# Minibinder variants against a methyltransferase type 11 domain-containing protein

The starting design was a helical minibinder of 93 residues, lying against a largely helical face of its target, a methyltransferase type 11 domain-containing protein from Gnathostomata. All structures and outcomes here came from computational prediction of the interface, and none was measured.

Target sequence: MILLEKLGQQLGHPTRSVYGWLITKFLKYHNKMLEESAVSLSGIQPGDTVLELIGVDYSKYMHKMAGDLLKELVSNGKVSLYQCDVAAMPLADNMVDKVFHCNCYYYWPDLRKGAAEIHRVMKPGEGRVVSFASRREFPGRSWQPEAYMAALRASGFNQVTMEDHQHRHITCQAIYATADK

Starting design: SEEKEIKENLELIIEVLEEQIEKFKDVDKELTKIIKKARKEFKEALDEFEKNGEGDLIEEVMEAIYDWLYDFFNHYGIPVGPGALEAYLELMQ

The predicted pose of the binder on its target:
């Protein structure tokens, strides 16, 4: 009970303590695993322009992980990586090849607007979106996966599908969409 | 000195885990099993670092921390994930 309470208190606001240190490492590793999966599923190739969408709550702890995972490709100039909030995408139309995000869409205030902005920035052709997110219900979750899939279809994405992935301890949902413009 | 910080924190964590094992060993067998596994992995990581001085201590420790806390929170029915855990904390207050 006391150990649980101490660890639980650190989840929102880690402190300089062994308990805060533990929670920071936990969240960092958790985010790393999710981002590795999303990057792998995205099929990123040399020459791609890639957009990662980040959320305020998600990025508050671990917002640099994608840059580290793609470090070699980005540093060698083989991949261009952009990281944006869905509400602030200062990107040109038809600019990106691949989009991915982790635990992100269910916090968006306007799901249809988010999907439409993703569609706007994606190049015509076989551009791919991957959303990798936990299945868990919780009070702050605004959207179910089906709502995001419907928003993607309404914005002109094709081949909108969903599958479960077991990754270590977690069952997550991968939502795929193709920008066949 | 990231390895020094890890060593010091692991020593403190192992002490906490040993206290928790004593507290729960006759009360909650599943929780005790989770805690014993974590203690074993932390002791092994610490021993490997002290013996070799060049092991991949960071990756081993990160993996052990994740496995332990995932199982620990899951034992109590606490959802794992940034938004879910924060929402749980607001309900506890």
């Amino acid at each position: 009970m006391i150990l649980l309470e101490k660890l639980g208190q650190q989840l929102g606001h880690p402190t300089r303590s062994v308990y805060g240190w533990l929670i920071t490492k936990f969240l960092k590793y958790h985010n790393k695993m999710l981002e590795e999966s999303a990057v792998s599923l995205s099929g990123i190739q040399p020459g791609d322009t890639v957009l990662e969408l980040i959320g305020v709550d998600y990025s508050k702890y671990m917002h640099k992980m994608a840059g580290d995972l793609l470090k070699e490709l980005v540093s060698n100039g083989k991949v261009s990586l952009y990281q944006c909030d869905v509400a602030a995408m200062p990107l040109a139309d038809n600019m990106v090849d691949k989009v991915f995000h982790c635990n992100c869409y269910y916090y968006w205030p306007d799901l249809r607007k988010g999907a439409a902005e993703i569609h706007r920035v994606m190049k015509p052709g076989e551009g791919r979106v991957v959303s990798f997110a936990s299945r868990r219900e919780f009070p702050g979750r605004s959207w179910q996966p089906e709502a995001y899939m419907a928003a993607l279809r309404a914005s002109g994405f094709n081949q909108v599908t969903m599958e479960d992935h077991q990754h270590r301890h977690i069952t997550c949902q991968a939502i795929y969409a193709t920008a066949d413009k | 000195s990231e390895e020094k910080e890890i060593k010091e924190n692991l020593e403190l964590i192992i002490e906490v885990l040993e206290e928790q094992i004593e507290k729960f060993k006759d009360v909650d067998k599943e929780l005790t099993k989770i805690i014993k596994k974590a203690r074993k992995e932390f002791k092994e990581a610490l021993d490997e670092f002290e013996k070799n001085g060049e092991g991949d201590l960071i990756e081993e420790v990160m993996e052990a921390i994740y496995d332990w806390l995932y199982d620990f929170f899951n034992h109590y029915g606490i959802p794992v994930g940034p938004g879910a855990l924060e929402a749980y904390l607001e309900l506890m207050q």

Binder helix 3 ran through the middle of the site. Its I65, W68, L69, F72 and F73 covered a hydrophobic patch including target L4, L7, L22 and F26. Binder Y66 hydrogen-bonded to target H30, while binder E59, E63 and D67 formed salt bridges with target K32 or R168. Helix 1 rested on target L3, V18, W21 and L22, and helix 4 reached target G8 and L11.

Each variant was built on and compared with the reference, meaning the best design up to that point. Replacements always name binder residues.

## L85E/E90A

Relative to the starting design, L85E/E90A improved predicted binding. In helix 4, L85 had touched target L11, and the glutamate reached both L11 and G12. Position 90 had no steady contact before or after. The binder shifted, bringing its W68, V80 and P82 against target L7, H30 and Y107, respectively, and giving up a hydrogen bond to the target H169 backbone. The new seating may explain the gain, but neither replacement can be credited alone. Both were carried forward.

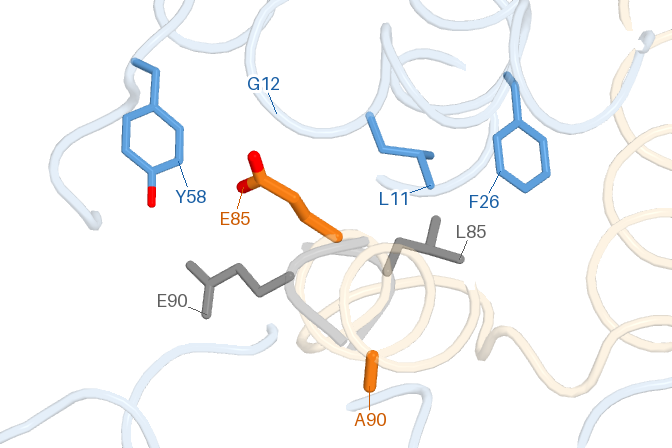
L85E/E90A near target L11, G12, F26 and Y58, with old side chains in gray, new ones in orange and target residues in blue. Only one of the repeated predictions is pictured each time, with dashes for its possible hydrogen bonds; only those that persist from model to model count as bonds in the text.

## N9M/M62L/V80Y

The binder carrying N9M/M62L/V80Y fell far short of the reference in modelled binding. In the reference, N9 of helix 1 met target V18 and W21, M62 of helix 3 met target W21, K25 and Y29, and loop residue V80 met target F26 and H30. The variant could not be placed reliably, so crowding by the bulky tyrosine is only a guess. It was dropped.

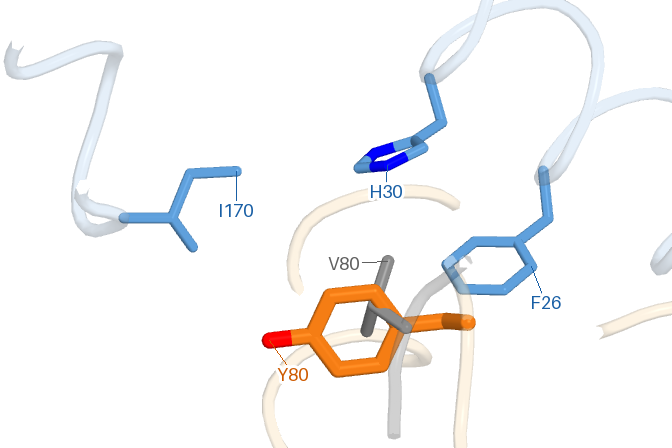
V80Y laid onto the reference pose, with target F26, H30 and I170.

## Y70S

The computed verdict on Y70S was improved binding. The tyrosine in helix 3 had leaned on target I170, whereas the serine touched target H169. Binder Y66 regained target H169 and binder V80 reached target I170, although the loop lost its hold on target Y107. A smaller side chain may have let its neighbors settle closer to the target. This variant became the reference.

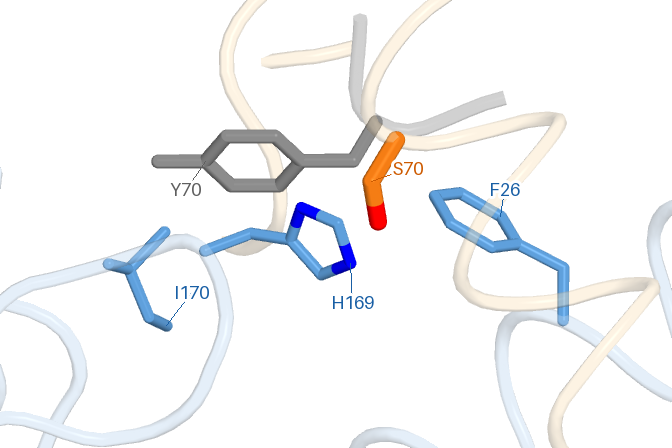
Y70S with target F26, H169 and I170.

## N9Q/S70F/Y88P

For N9Q/S70F/Y88P, the predicted consequence was a large loss of binding. The glutamine kept target W21 but lost V18, and the phenylalanine touched target I170 as well as H169. In helix 4, Y88 had stretched across target L4, E5, G8 and Q9, while proline made no lasting contact, and the pose shifted. Proline removes the aromatic surface and can disrupt a helix, making it a plausible cause, though this variant did not isolate it. The reference stood.

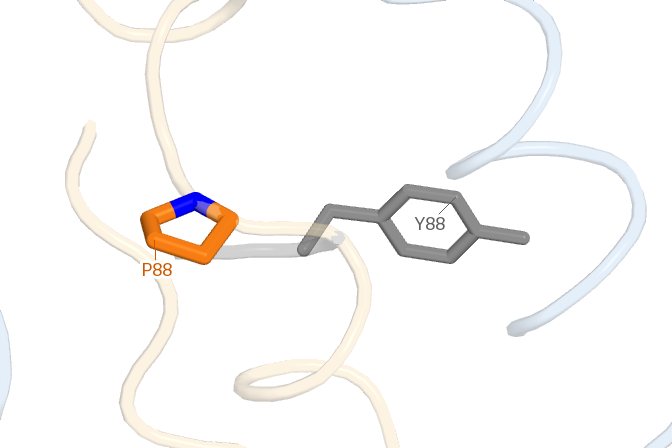
Y88P with the old binder laid onto the new pose and no target residue close enough to draw.

## Y66I

With Y66I, predicted binding deteriorated. Isoleucine at this helix 3 position still touched target F26, Y29 and H30, but lost the tyrosine's hydrogen bond to H30 and its reach to target M33, R168 and H169. This suggests that hydrophobic bulk alone was a poor substitute for a ring with a polar group. Tyrosine was retained.

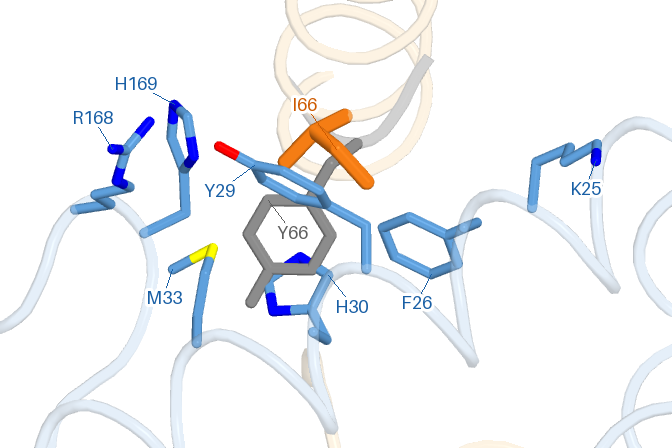
Y66I among target K25, F26, Y29, H30, M33, R168 and H169.

## D47E

The D47E variant roughly matched the reference in computed binding. Neither acid at this helix 2 position engaged the target steadily, so lengthening the side chain presumably had little to act on. It was not adopted.

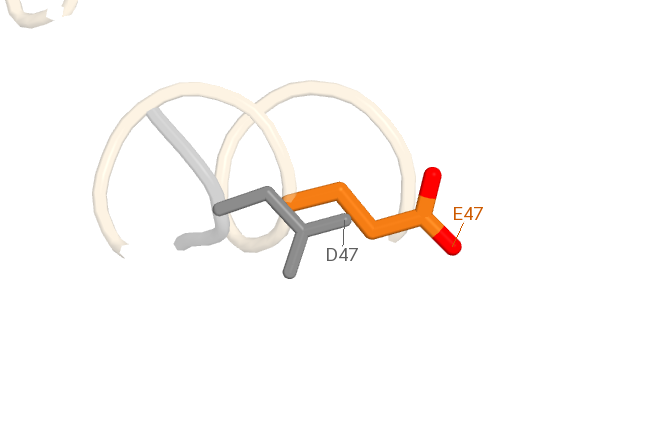
D47E, with no target residue near enough to show.

## E59D

The verdict on E59D was essentially unchanged predicted binding. E59 in helix 3 had formed a salt bridge with target K32, which the shorter aspartate did not maintain. That pairing apparently contributed little, as is common for salt bridges exposed to water. The reference kept glutamate.

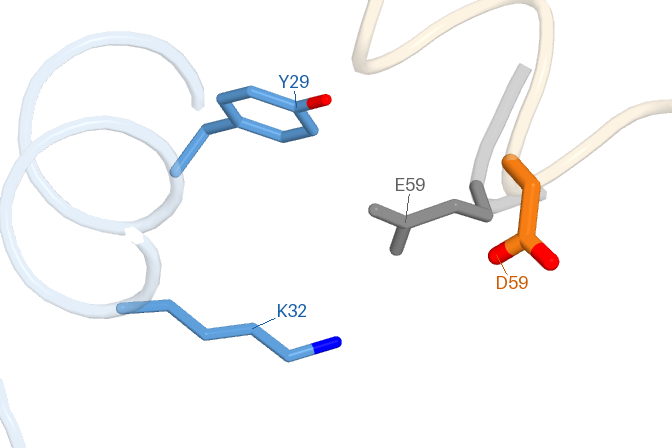
E59D with target Y29 and K32.

## N9I/V80S

N9I/V80S brought a large loss in modelled binding. Binder N9 had rested on target V18 and W21. Binder V80 had nestled against target F26, H30 and I170, with a backbone hydrogen bond to target R136. Serine would offer less nonpolar surface there, but no dependable complex emerged and the two effects could not be separated. Both replacements were discarded.

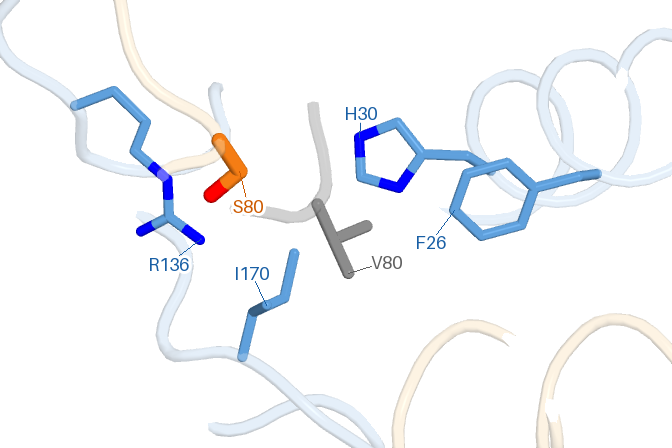
V80S laid onto the reference pose, with target F26, H30, R136 and I170.

## I65V

With I65V, expected binding stayed about level with the reference. The isoleucine in helix 3 had contacted target W21, L22 and K25, while valine contacted target L22 and F26. Binder E2 also gained a salt bridge to target K25. These exchanges may have balanced out, and the reference was unchanged.

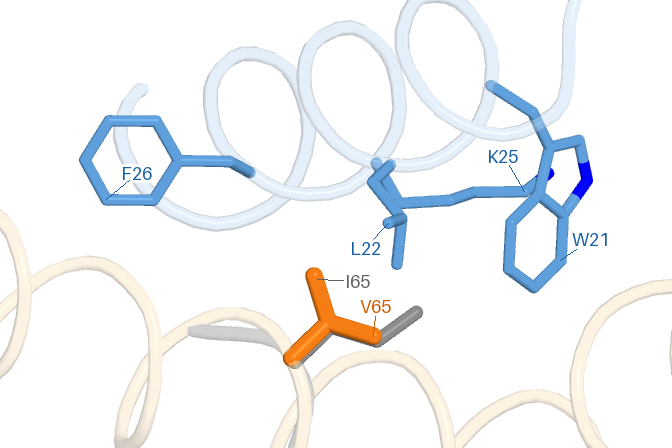
I65V with target W21, L22, K25 and F26.

## L69F/F73M/L91Y

The binder with L69F/F73M/L91Y was predicted to underperform the reference by a wide margin. In helix 3, L69 had fitted against target L7, L22 and F26, and F73 against target L4, L7, L11, I23 and F26. L91 in helix 4 only grazed target L4. Reshaping two central side chains may have spoiled the hydrophobic fit, but the variant's placement was too uncertain to tell. It was set aside.

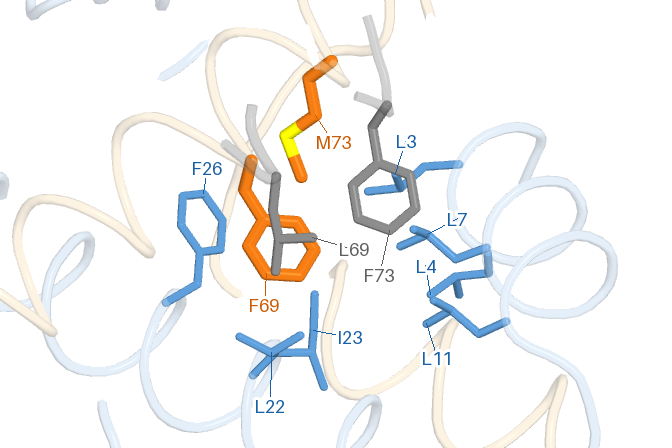
L69F/F73M with target L3, L4, L7, L11, L22, I23 and F26.

## I13T/Q20D/A84M

The prediction for I13T/Q20D/A84M was stronger binding. In helix 1, positions 13 and 20 kept their respective partners, target L22 and L3. In helix 4, alanine had touched only target L11, while methionine also reached target F26. Elsewhere, binder V16 gained target Y19, binder F73 lost target F26, and the loop contacts rearranged. The long, flexible methionine may have covered the hydrophobic patch better, though its share was not isolated. All three entered the reference.

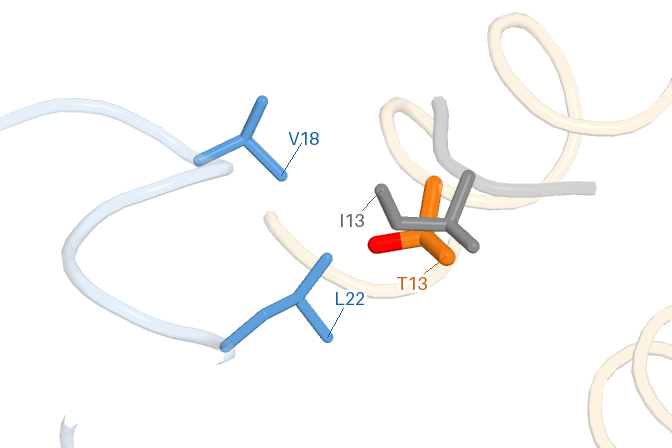
I13T with target V18 and L22.

## L17K/Y66F/D67T

The computed consequence of L17K/Y66F/D67T was a steep loss of binding. L17 in helix 1 had no regular target partner. Phenylalanine lacked the hydroxyl with which Y66 bonded to target H30, and threonine replaced an aspartate that paired with target R168 and hydrogen-bonded to target H169. Lost polar contacts or a disturbed binder fold could be responsible, but there was no trustworthy pose to decide from. None was kept.

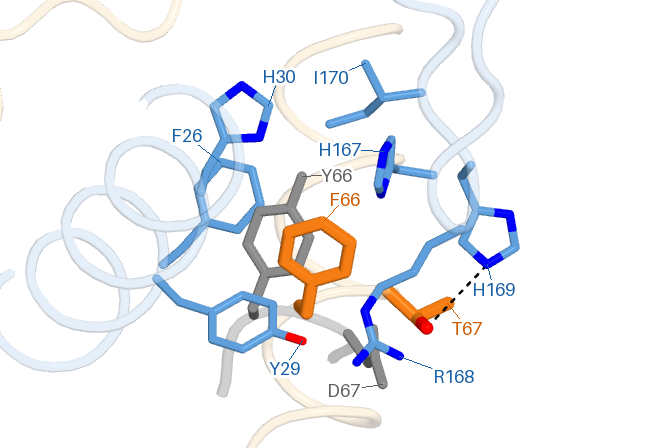
Y66F/D67T with target F26, Y29, H30 and H167 through I170.

## Y88P

With Y88P alone, predicted binding deteriorated sharply. The tyrosine had lain along target L4, E5, G8 and Q9, and with proline the binder found no convincing position. This replacement was therefore sufficient for a large loss, probably through lost packing, distortion of helix 4 or both. Y88 stayed.

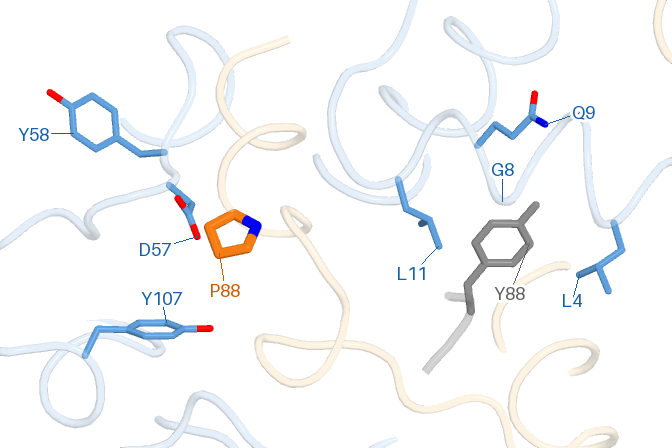
Y88P laid onto the reference pose, with target L4, G8, Q9, L11, D57, Y58 and Y107.

## Y66H

The binder carrying Y66H outperformed the reference in modelled binding. Histidine no longer reached target M33, R168 or H169, but kept the packing against target F26, Y29 and H30 and the hydrogen bond to H30. Binder D71 took over from D67 in hydrogen-bonding to target H169, and binder E5 gained a hydrogen bond to target W21. Isoleucine had touched the same residues as histidine and fared worse, so a ring able to bond with target H30 seemed more important than long reach. Y66H was carried forward.

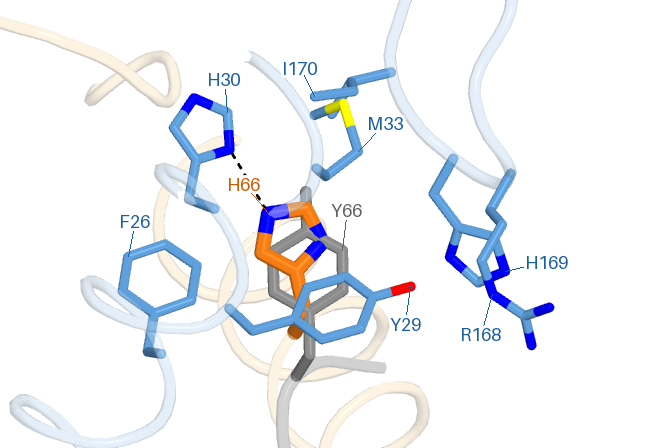
Y66H with target F26, Y29, H30, M33, R168, H169 and I170.

## K23I

The verdict on K23I was reduced predicted binding. The lysine in helix 1 had only brushed target M1 and I2, and isoleucine made no consistent contact. Such faint contacts do not explain the loss. Lysine was retained.

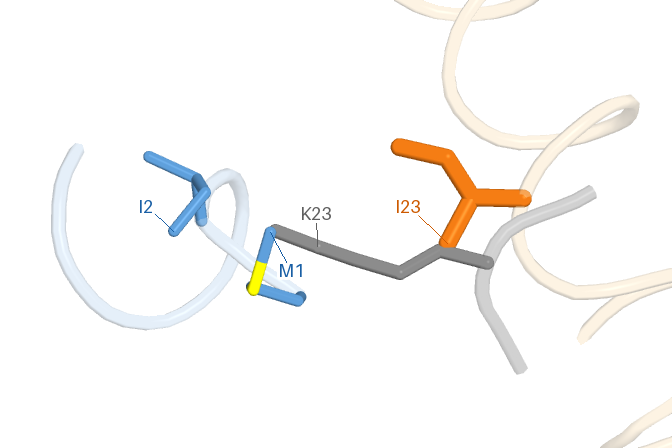
K23I with target M1 and I2.

## I13T/Q20D/Y66H/Y70S/A84M/L85E/E90A

The best design overall combined these seven replacements. Its predicted binding was far better than that of the starting design, and its interface was modelled with confidence.

Final design: SEEKEIKENLELTIEVLEEDIEKFKDVDKELTKIIKKARKEFKEALDEFEKNGEGDLIEEVMEAIHDWLSDFFNHYGIPVGPGMEEAYLALMQ

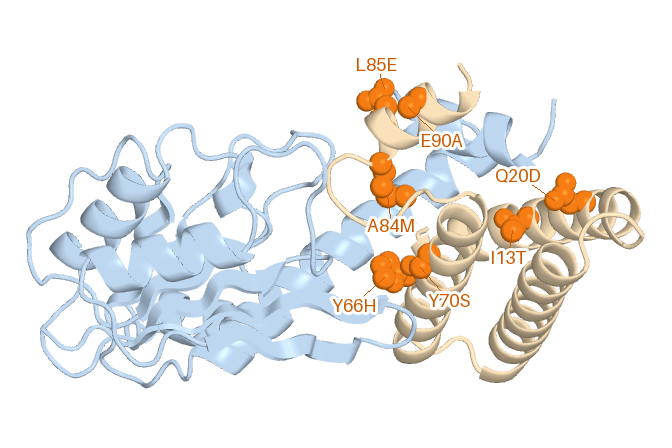
The final complex, with the target in pale blue, the binder in pale orange and side chains that differ from the start as orange spheres.

## What the predictions favored

The predictions favored a hydrophobic face on binder helix 3, with I65, W68, L69, F72 and F73 covering the patch around target L4, L7, L22 and F26. Valine was tolerated at 65. Beside this face, position 66 did best with a ring that hydrogen-bonded to target H30, histidine ahead of tyrosine, and position 70 did better with small serine than with tyrosine. Acidic binder residues 63 and 67 remained paired with target R168, whereas the salt bridge from 59 was dispensable.

Beyond helix 3, the favored binder kept nonpolar V80 in the loop and aromatic Y88 against the target's first helix. Its M84 and E85 lay against target L11, though each arrived with other replacements.

The clearest things to avoid were proline at binder position 88 and, less severely, isoleucine at 66 or 23. Variants that changed 9 with 80, 69 with 73, or 66 with 67 also had far weaker predicted binding, although no single replacement in them could be blamed.